# A nanobody against the strand surface of ubiquitinyl hydrolase 1

The surface this nanobody covers is a patch of mostly hydrophobic and aromatic side chains on a group of beta strands, bordered by loops and a short helical stretch. It belongs to ubiquitinyl hydrolase 1 from Strongyloidea, and our sequence may be just one domain of that protein.

Here is the target: MVVWFDGRLPVERIRFENLSAVIVNVPTCNYIPLWKGRHWYTILRQETGRFFNLDSKLNQPEEITDIVQYCRNLLSRTQDANQLFLVGKGDPSSFLHPE

And here is the starting nanobody, 126 residues long: EVQLVESGGGLVQPGGSLRLSCAASGRTDSIGLMAWFRQAPGQEREFVAGIILSIDLTLYADSVRGRFTNSRDNSKNTLYLQMNSLRAEDTAVYYCAAQGYGEGLVIDSAKGYDYWGQGTLVTVSS

Predicted structure:
Amino acid sequence: MVVWFDGRLPVERIRFENLSAVIVNVPTCNYIPLWKGRHWYTILRQETGRFFNLDSKLNQPEEITDIVQYCRNLLSRTQDANQLFLVGKGDPSSFLHPE
Amino acid sequence: EVQLVESGGGLVQPGGSLRLSCAASGRTDSIGLMAWFRQAPGQEREFVAGIILSIDLTLYADSVRGRFTNSRDNSKNTLYLQMNSLRAEDTAVYYCAAQGYGEGLVIDSAKGYDYWGQGTLVTVSS
Repeated sequence: MVVWFDGRLPVERIRFENLSAVIVNVPTCNYIPLWKGRHWYTILRQETGRFFNLDSKLNQPEEITDIVQYCRNLLSRTQDANQLFLVGKGDPSSFLHPE
Repeated sequence: EVQLVESGGGLVQPGGSLRLSCAASGRTDSIGLMAWFRQAPGQEREFVAGIILSIDLTLYADSVRGRFTNSRDNSKNTLYLQMNSLRAEDTAVYYCAAQGYGEGLVIDSAKGYDYWGQGTLVTVSS
């Protein structure tokens, strides 16, 4: 199950504990306009609850110790139009906290 | 209140191309996600491609990435699926589907979609 997260909402609405992964969409190059291309990467949640950035541009997987702040930083760069896709095995309604 | 009508299906040889169209009518301003699903005999509907309308972002299943292109016209009432390099395993009934706007949009599960077209048959055969 893959759910697109409306990035105008607070990241605190995400129930990260119920996810298997977060798929991220960002610009390919920081200096090039968004219409030049997009890059997709995966943040994997292990059963321990630890999150690992599996971006192919990294030399090796990197742990993300504060997933909430990491995602907040991504979405705060509104000029980049970053997108988050929530991935899990459960009902999609369990991926977000109620308002 | 939203109606979807597919067209453009037909018989094509392997390696050929087809362009599917989905015309949307009714309360189309409430649509957040439009997508194509397909169903082969004896199988469940599977996600093929979609577009998140508010950000104009296209999404593809792995099996079609690089071969199929999702697009829409300037009116935003018609969704197109350009299918290139067709293979026998692409043979299916193709459905247009739509999901109303919400805080989260379910991408790859048919259960997330509220509106469905009648389907159009695509046959890839020599």

Every structure we look at is a prediction, and every judgment about binding is computed from those predicted interfaces rather than measured. Numbering runs sequentially along each chain, without any antibody scheme.

At the outset, the binder's CDR3 runs alongside the target's first strand, making backbone hydrogen bonds to the target's V2, W4 and D6. CDR2 lays I52, I55, L57 and L59 across the target's W4, W40, Q83 and F85. Each step mutates the current lead, the best binder so far, and is compared with it.

## The CDR2 tip and the CDR3 strand

We begin with I55H, replacing a CDR2 isoleucine that rests on the target's W4 and Q83. The predicted complex is about as tight as before, so the starting design remains our lead. Histidine keeps the W4 contact and gives up Q83, which suggests that this packing on Q83 is dispensable.

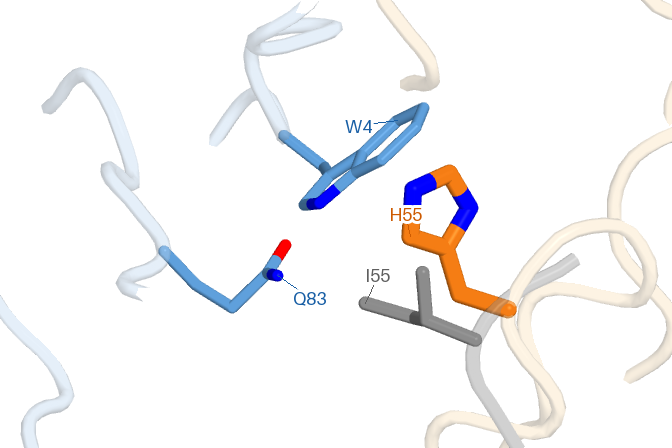
I55H beside the target's W4 and Q83, with the old side chain gray, the new one orange and target residues blue. Only one of the repeated predictions is pictured each time, with dashes for its possible hydrogen bonds; only those that persist from model to model count as bonds in the text.

Now V106M, in CDR3, where valine sits against the target's P92. The computed outcome is no real change in binding, and the lead stays. Methionine touches the same proline, and its extra length apparently finds nothing more to hold.

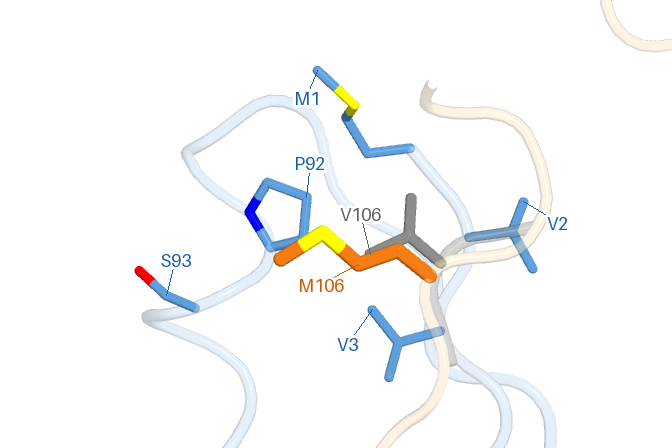
V106M with the target's M1, V2, V3 and P92.

Next is D108F. The aspartate lies against the target's M1 and V2 and hydrogen-bonds to the V2 backbone. The predicted verdict is neutral, so we keep aspartate. Phenylalanine retains only the V2 packing, and the binder's I107 loses its own packing there. Perhaps the ring's hydrophobic surface offsets those losses.

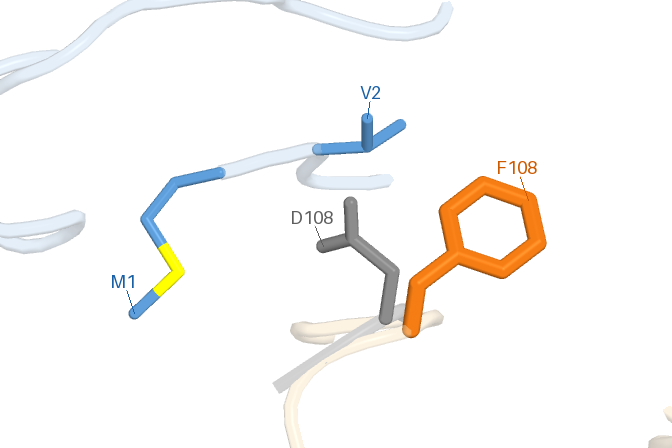
D108F with the target's M1 and V2.

Take E103V with I107D. E103 bonds backbone to backbone with the target's D6, touches L9 and forms a salt bridge with R13, though the target's like-charged E99 is close. I107 pairs with the target's V2 backbone and packs against V2 and F85. Predicted affinity falls sharply, and we drop the pair. The binder can no longer be placed with confidence. A charge among hydrophobic neighbors is a plausible culprit, but the salt bridge is removed at the same time.

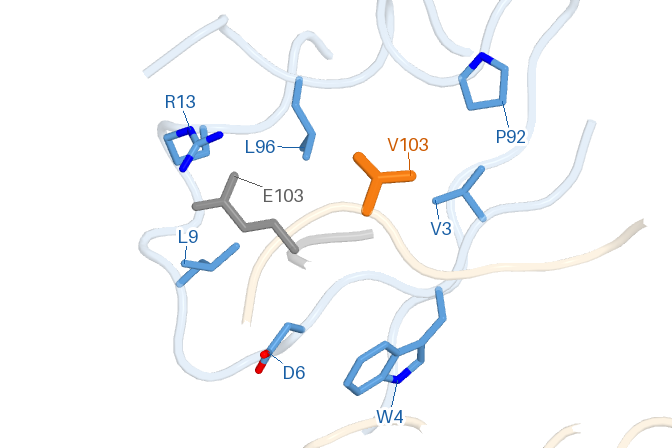
E103V with the target's D6, L9, R13 and L96.

Then come I55N, Y101R and G104A. I55 covers the target's W4 and Q83, Y101 hydrogen-bonds to its R8, and G104 only grazes its V3, W4 and L96. This complex is predicted to be tighter, and it becomes the current lead. N55 hydrogen-bonds to the target's Q83, A104 reaches its L96, and R101 has no lasting partner. The binder's L57 picks up the target's Q83 and V106 picks up M1, while I52 leaves F85. The new hydrogen bond and the added methyl group could each help, and we cannot divide the credit.

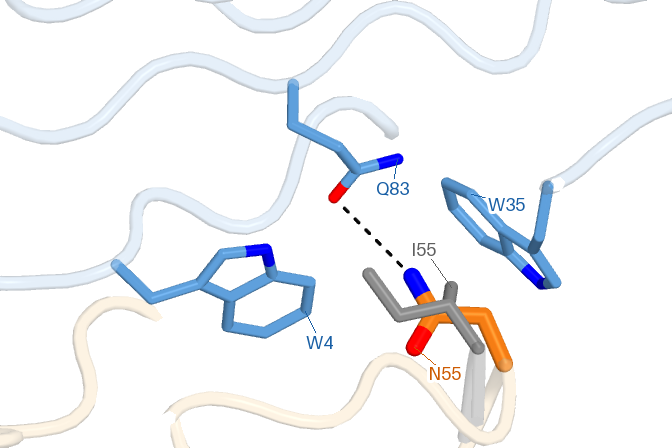
I55N with the target's W4, W35 and Q83.

## The aromatic patch and the target's first strand

We try L57V, V106I and D108G together. L57 rests on the target's Q83 and F85, V106 on its M1 and P92, and D108 grips its V2 by packing and a hydrogen bond. The modelled outcome is a loss of binding, so none is kept. V57 no longer reaches the target's F85, I106 loses M1, and G108 hardly meets V2. The loss may be spread over these thinner contacts.

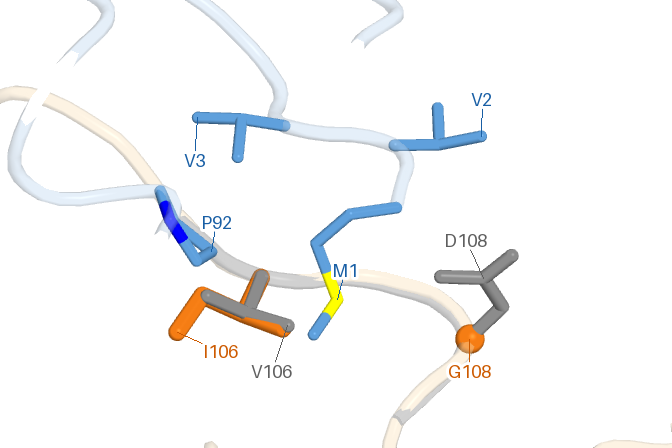
V106I and D108G with the target's M1, V2, V3 and P92.

Now A104F alone, where alanine touches the target's L96. The computed verdict is neutral, and alanine stays. The ring adds contact with the target's V3, so there is room here, although filling it this way brings no evident benefit.

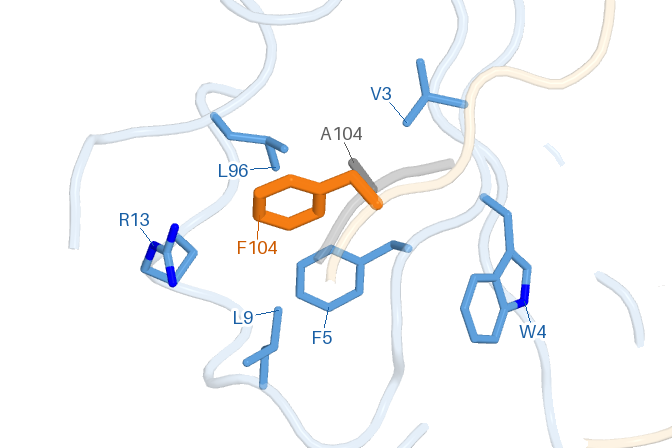
A104F with the target's V3, F5, L9 and L96.

Back in CDR2, consider N55D with L57A. N55 hydrogen-bonds to the target's Q83, and L57 covers Q83 and F85. The pair weakens predicted affinity and is set aside. Aspartate preserves the hydrogen bond, but alanine scarcely reaches either partner, and the binder's V106 loses the target's M1. Uncovering F85 is a likely cost, though the new charge may contribute.

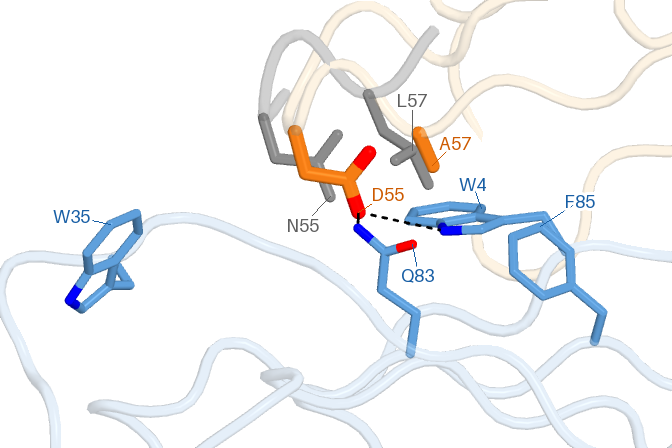
N55D and L57A with the target's W4, Q83 and F85.

Next we have N55I, A104M and L105F. N55 bonds to the target's Q83, A104 touches its L96, and L105 both pairs with its W4 backbone and lies against that residue. The complex is predicted to be no different in strength, so the lead holds. I55 packs on the target's Q83, M104 spans V3, P92 and L96, and F105 keeps both W4 interactions. The binder's I52 regains the target's F85, L57 trades Q83 for W40, and I107 loses a contact with W4. Gains and losses may simply cancel.

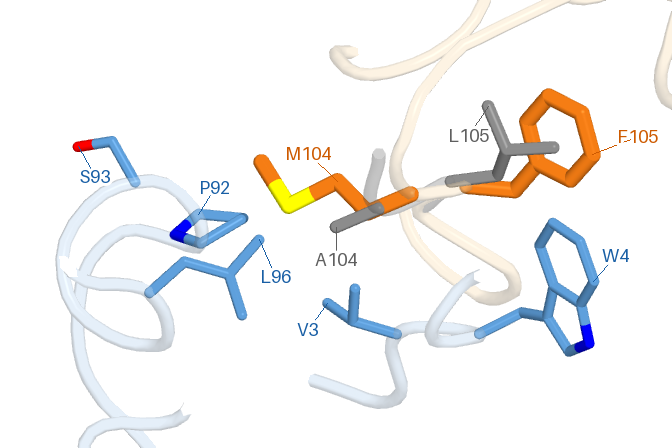
A104M and L105F with the target's V3, W4, P92 and L96.

## The loop beyond the strand and the CDR2 leucines

Here are N55T and E103P. N55 has its hydrogen bond to the target's Q83. E103 has the target's D6 backbone, L9 and the R13 salt bridge, with E99 nearby. The predicted outcome is a gain in binding, and both mutations enter the current lead. T55 only brushes the target's W4 and Q83. P103 keeps the D6 bond and meets L96, and the binder's I52 returns to the target's F85. So we can give up both the Q83 hydrogen bond and the salt bridge. Proline may stiffen CDR3 and relieve repulsion from the target's E99, but threonine's share is unknown.

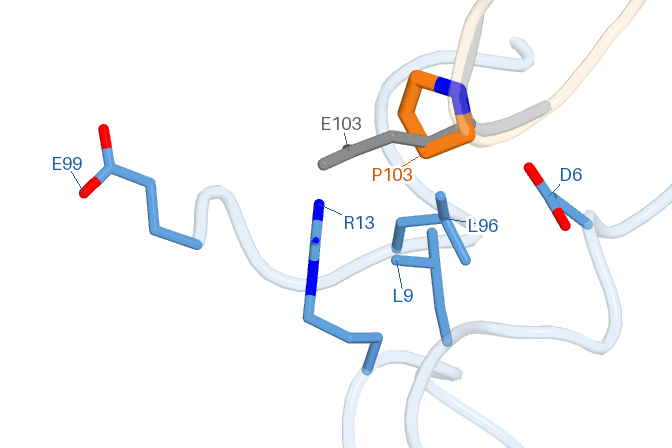
E103P with the target's D6, L9, R13, L96 and E99.

Now two tyrosines, L57Y and L105Y. In this lead, L57 touches the target's W40, Q83 and F85, while L105 holds its W4. The predicted verdict is a large loss, and the leucines stay. No reliable binding arrangement emerges. Since phenylalanine was tolerated at 105, albeit with other mutations, crowding at 57 or a poorly placed hydroxyl seems plausible.

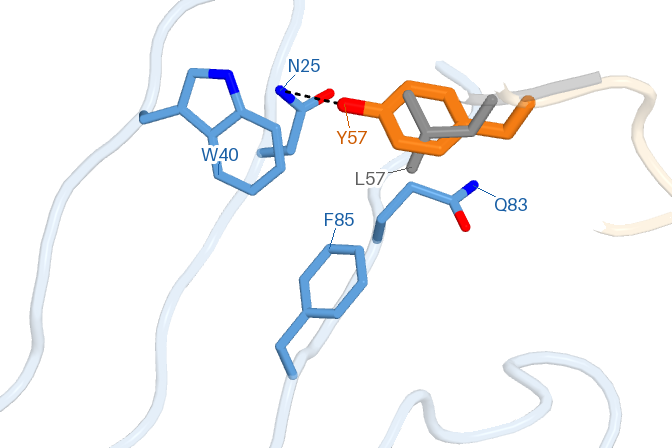
L57Y with the target's N25, W40, Q83 and F85.

Consider R101P, P103E and A104G. R101 has no steady partner, P103 bonds to the target's D6, and both P103 and A104 touch its L96. Predicted affinity weakens, so we keep the lead. P101 makes no lasting contact either. E103 recovers the target's L9 and R13, but packing on L96 disappears, and the binder's I107 loses the target's F85. The restored salt bridge apparently cannot make up for the other changes.

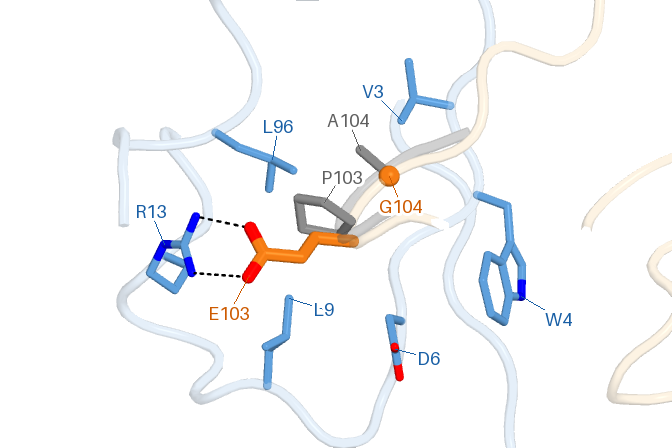
P103E and A104G with the target's D6, L9, R13 and L96.

Then P103V with I107L. P103 holds the target's D6 backbone and L96. I107 pairs with its V2 backbone and packs against V2, W4 and F85. The complex is predicted to be much looser, and neither mutation is kept. Both backbone bonds survive, but V103 swaps the target's L96 for L9, and L107 packs only on F85. Leucine is as hydrophobic as isoleucine, so any part it plays probably comes from its different branching.

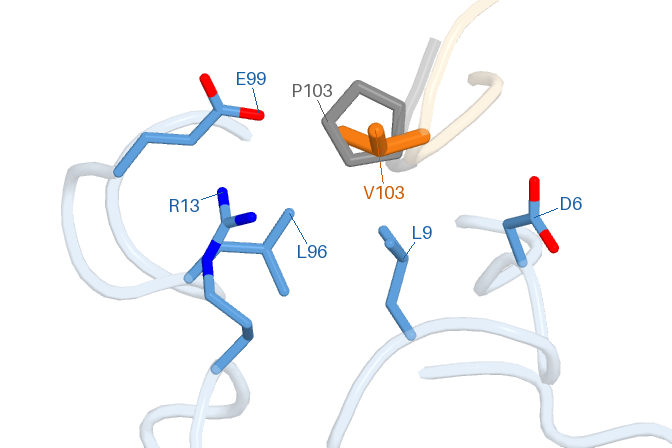
P103V with the target's D6, L9, R13 and L96.

We turn to L57N, L59H and G102L. L57 covers the target's W40, Q83 and F85, L59 shares W40 and F85, and G102 just skims its W4 and D6. The computed outcome is a severe loss of binding, and the lead is unchanged. The model cannot settle on a position for the binder. Polar side chains probably suit this aromatic patch poorly, and leucine may not fit where glycine sat.

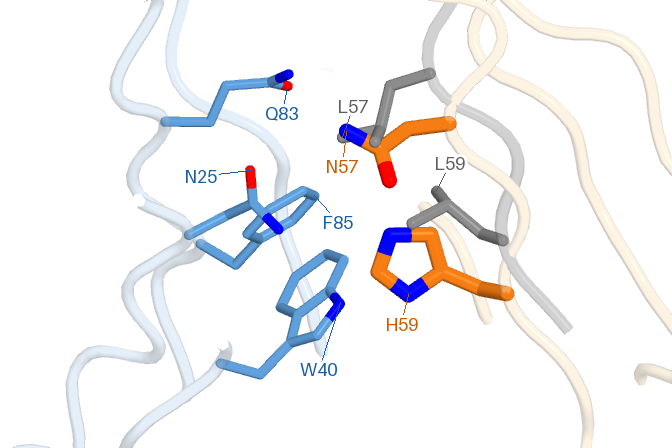
L57N and L59H with the target's N25, W40, Q83 and F85.

## Along the paired strands

Next are L59V, L105M and D108A. L59 lies on the target's W40 and F85, L105 holds its W4, and D108 touches its M1 and V2 and bonds to the V2 backbone. The predicted verdict is a heavy loss, so all three are discarded. M105 keeps the W4 interactions, but V59 falls short of W40 and A108 has no persistent contact. The two shortened side chains are the likelier causes.

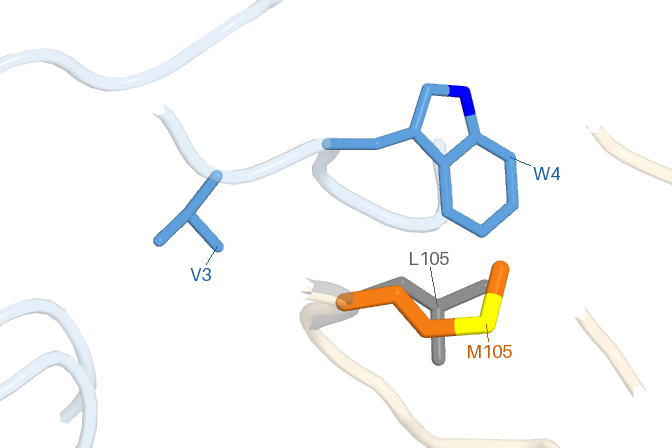
L105M with the target's V3 and W4.

Now I107N alone, replacing the isoleucine that pairs with the target's V2 backbone and packs against V2, W4 and F85. This greatly weakens predicted affinity, and isoleucine stays. Asparagine still bonds to the V2 backbone, but the packing vanishes and the binder shifts. Its P103 and L105 lose their backbone bonds, and A104 leaves the target's L96. New contacts from the binder's S30, L33 and I52 to the target's R8, W4 and Q83, respectively, do not compensate. We can infer that this hydrophobic side chain anchors the whole strand pairing.

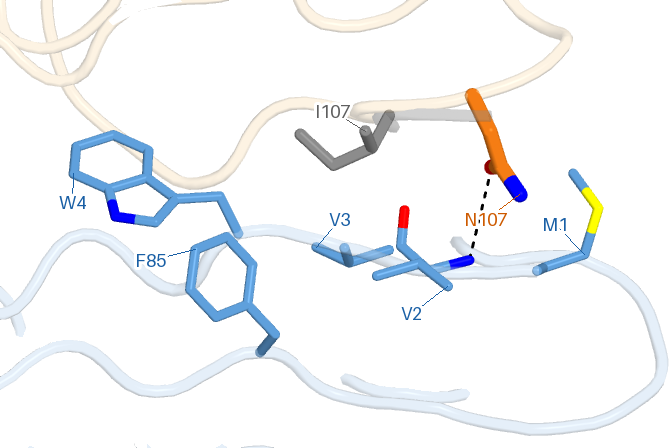
I107N with the target's M1, V2, V3, W4 and F85.

Take P103F, L105I and S109R. P103 holds the target's D6 backbone and L96, L105 holds its W4, and S109 touches its M1. The modelled complex is far looser, so the lead stands. F103 keeps its backbone bond but packs on the target's D6 and L9 instead of L96. I105 and R109 retain the old contacts, and the binder's L57 gains the target's N25. These contacts do not explain so large a drop.

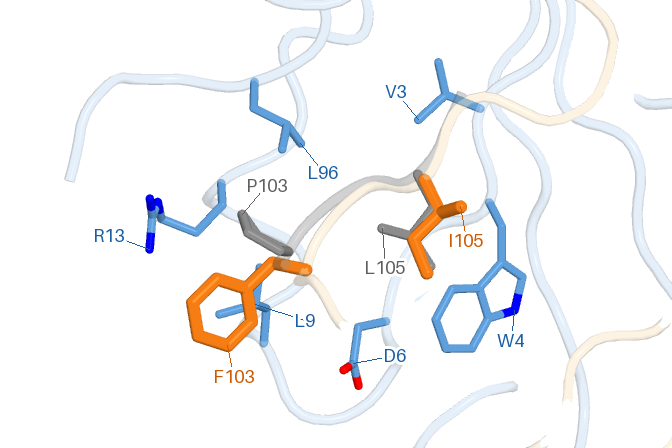
P103F and L105I with the target's W4, D6, L9 and L96.

Then S109T, where serine touches the target's M1. The predicted outcome is essentially unchanged binding, and we keep serine. Threonine makes the same contact, so its extra methyl group seems to add little.

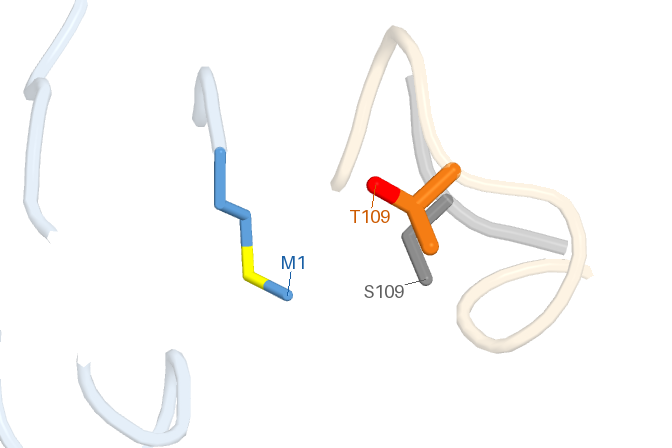
S109T with the target's M1.

Now A104L, replacing the alanine against the target's L96. The computed verdict is a gain, and this becomes the current lead. Leucine reaches the target's V3, F5, P92 and L96, although the binder's S109 loses the target's M1. Size alone cannot explain the gain, because phenylalanine was neutral, as was methionine with other mutations. Neither reached F5, so leucine's branched shape probably fits this hollow better.

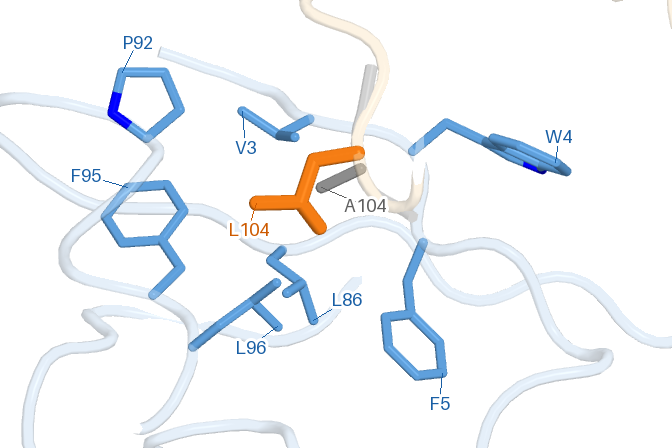
A104L with the target's V3, F5, P92, F95 and L96.

## What this surface wants

That lead is the best design overall. It carries I55T, Y101R, E103P and G104L, has a confidently modelled interface, and is predicted to bind far better than the start.

Its sequence is: EVQLVESGGGLVQPGGSLRLSCAASGRTDSIGLMAWFRQAPGQEREFVAGIILSTDLTLYADSVRGRFTNSRDNSKNTLYLQMNSLRAEDTAVYYCAAQGRGPLLVIDSAKGYDYWGQGTLVTVSS

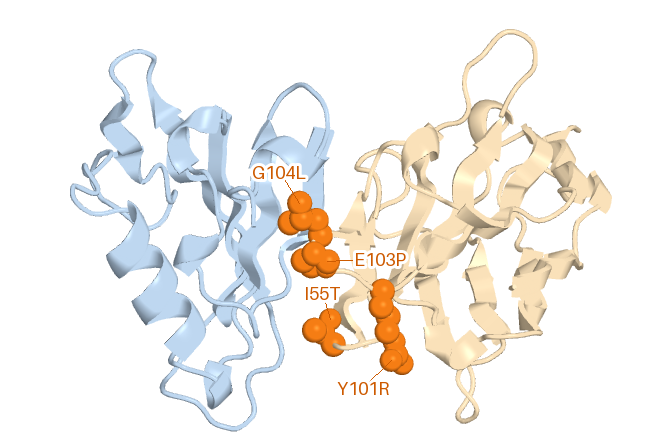
The final complex, with the target pale blue, the binder pale orange and the side chains that differ from the start as orange spheres.

The predictions favor a CDR3 whose positions 103, 105 and 107 pair with the backbone of the target's D6, W4 and V2, backed by well-fitted hydrophobic side chains. The clearest evidence is for isoleucine at 107, against the target's V2 and F85, and leucine at 104, among its V3, F5, P92 and L96. Proline at 103 and leucine at 105 also belong to the favored design, although neither was tested alone.

In CDR2, the predictions favor keeping I52, L57 and L59 over the target's W4, W40 and F85. The binder's 55, 106 and 109 tolerate some variation, and 108 accepts aspartate or phenylalanine, either of which touches the target's V2.

They argue against polar residues at 107 and, less directly, against shortening 57, 59 or 108 or making the CDR2 leucines polar. On this target, they favor hydrophobic fit around an intact strand pairing over preserving the salt bridge to its R13.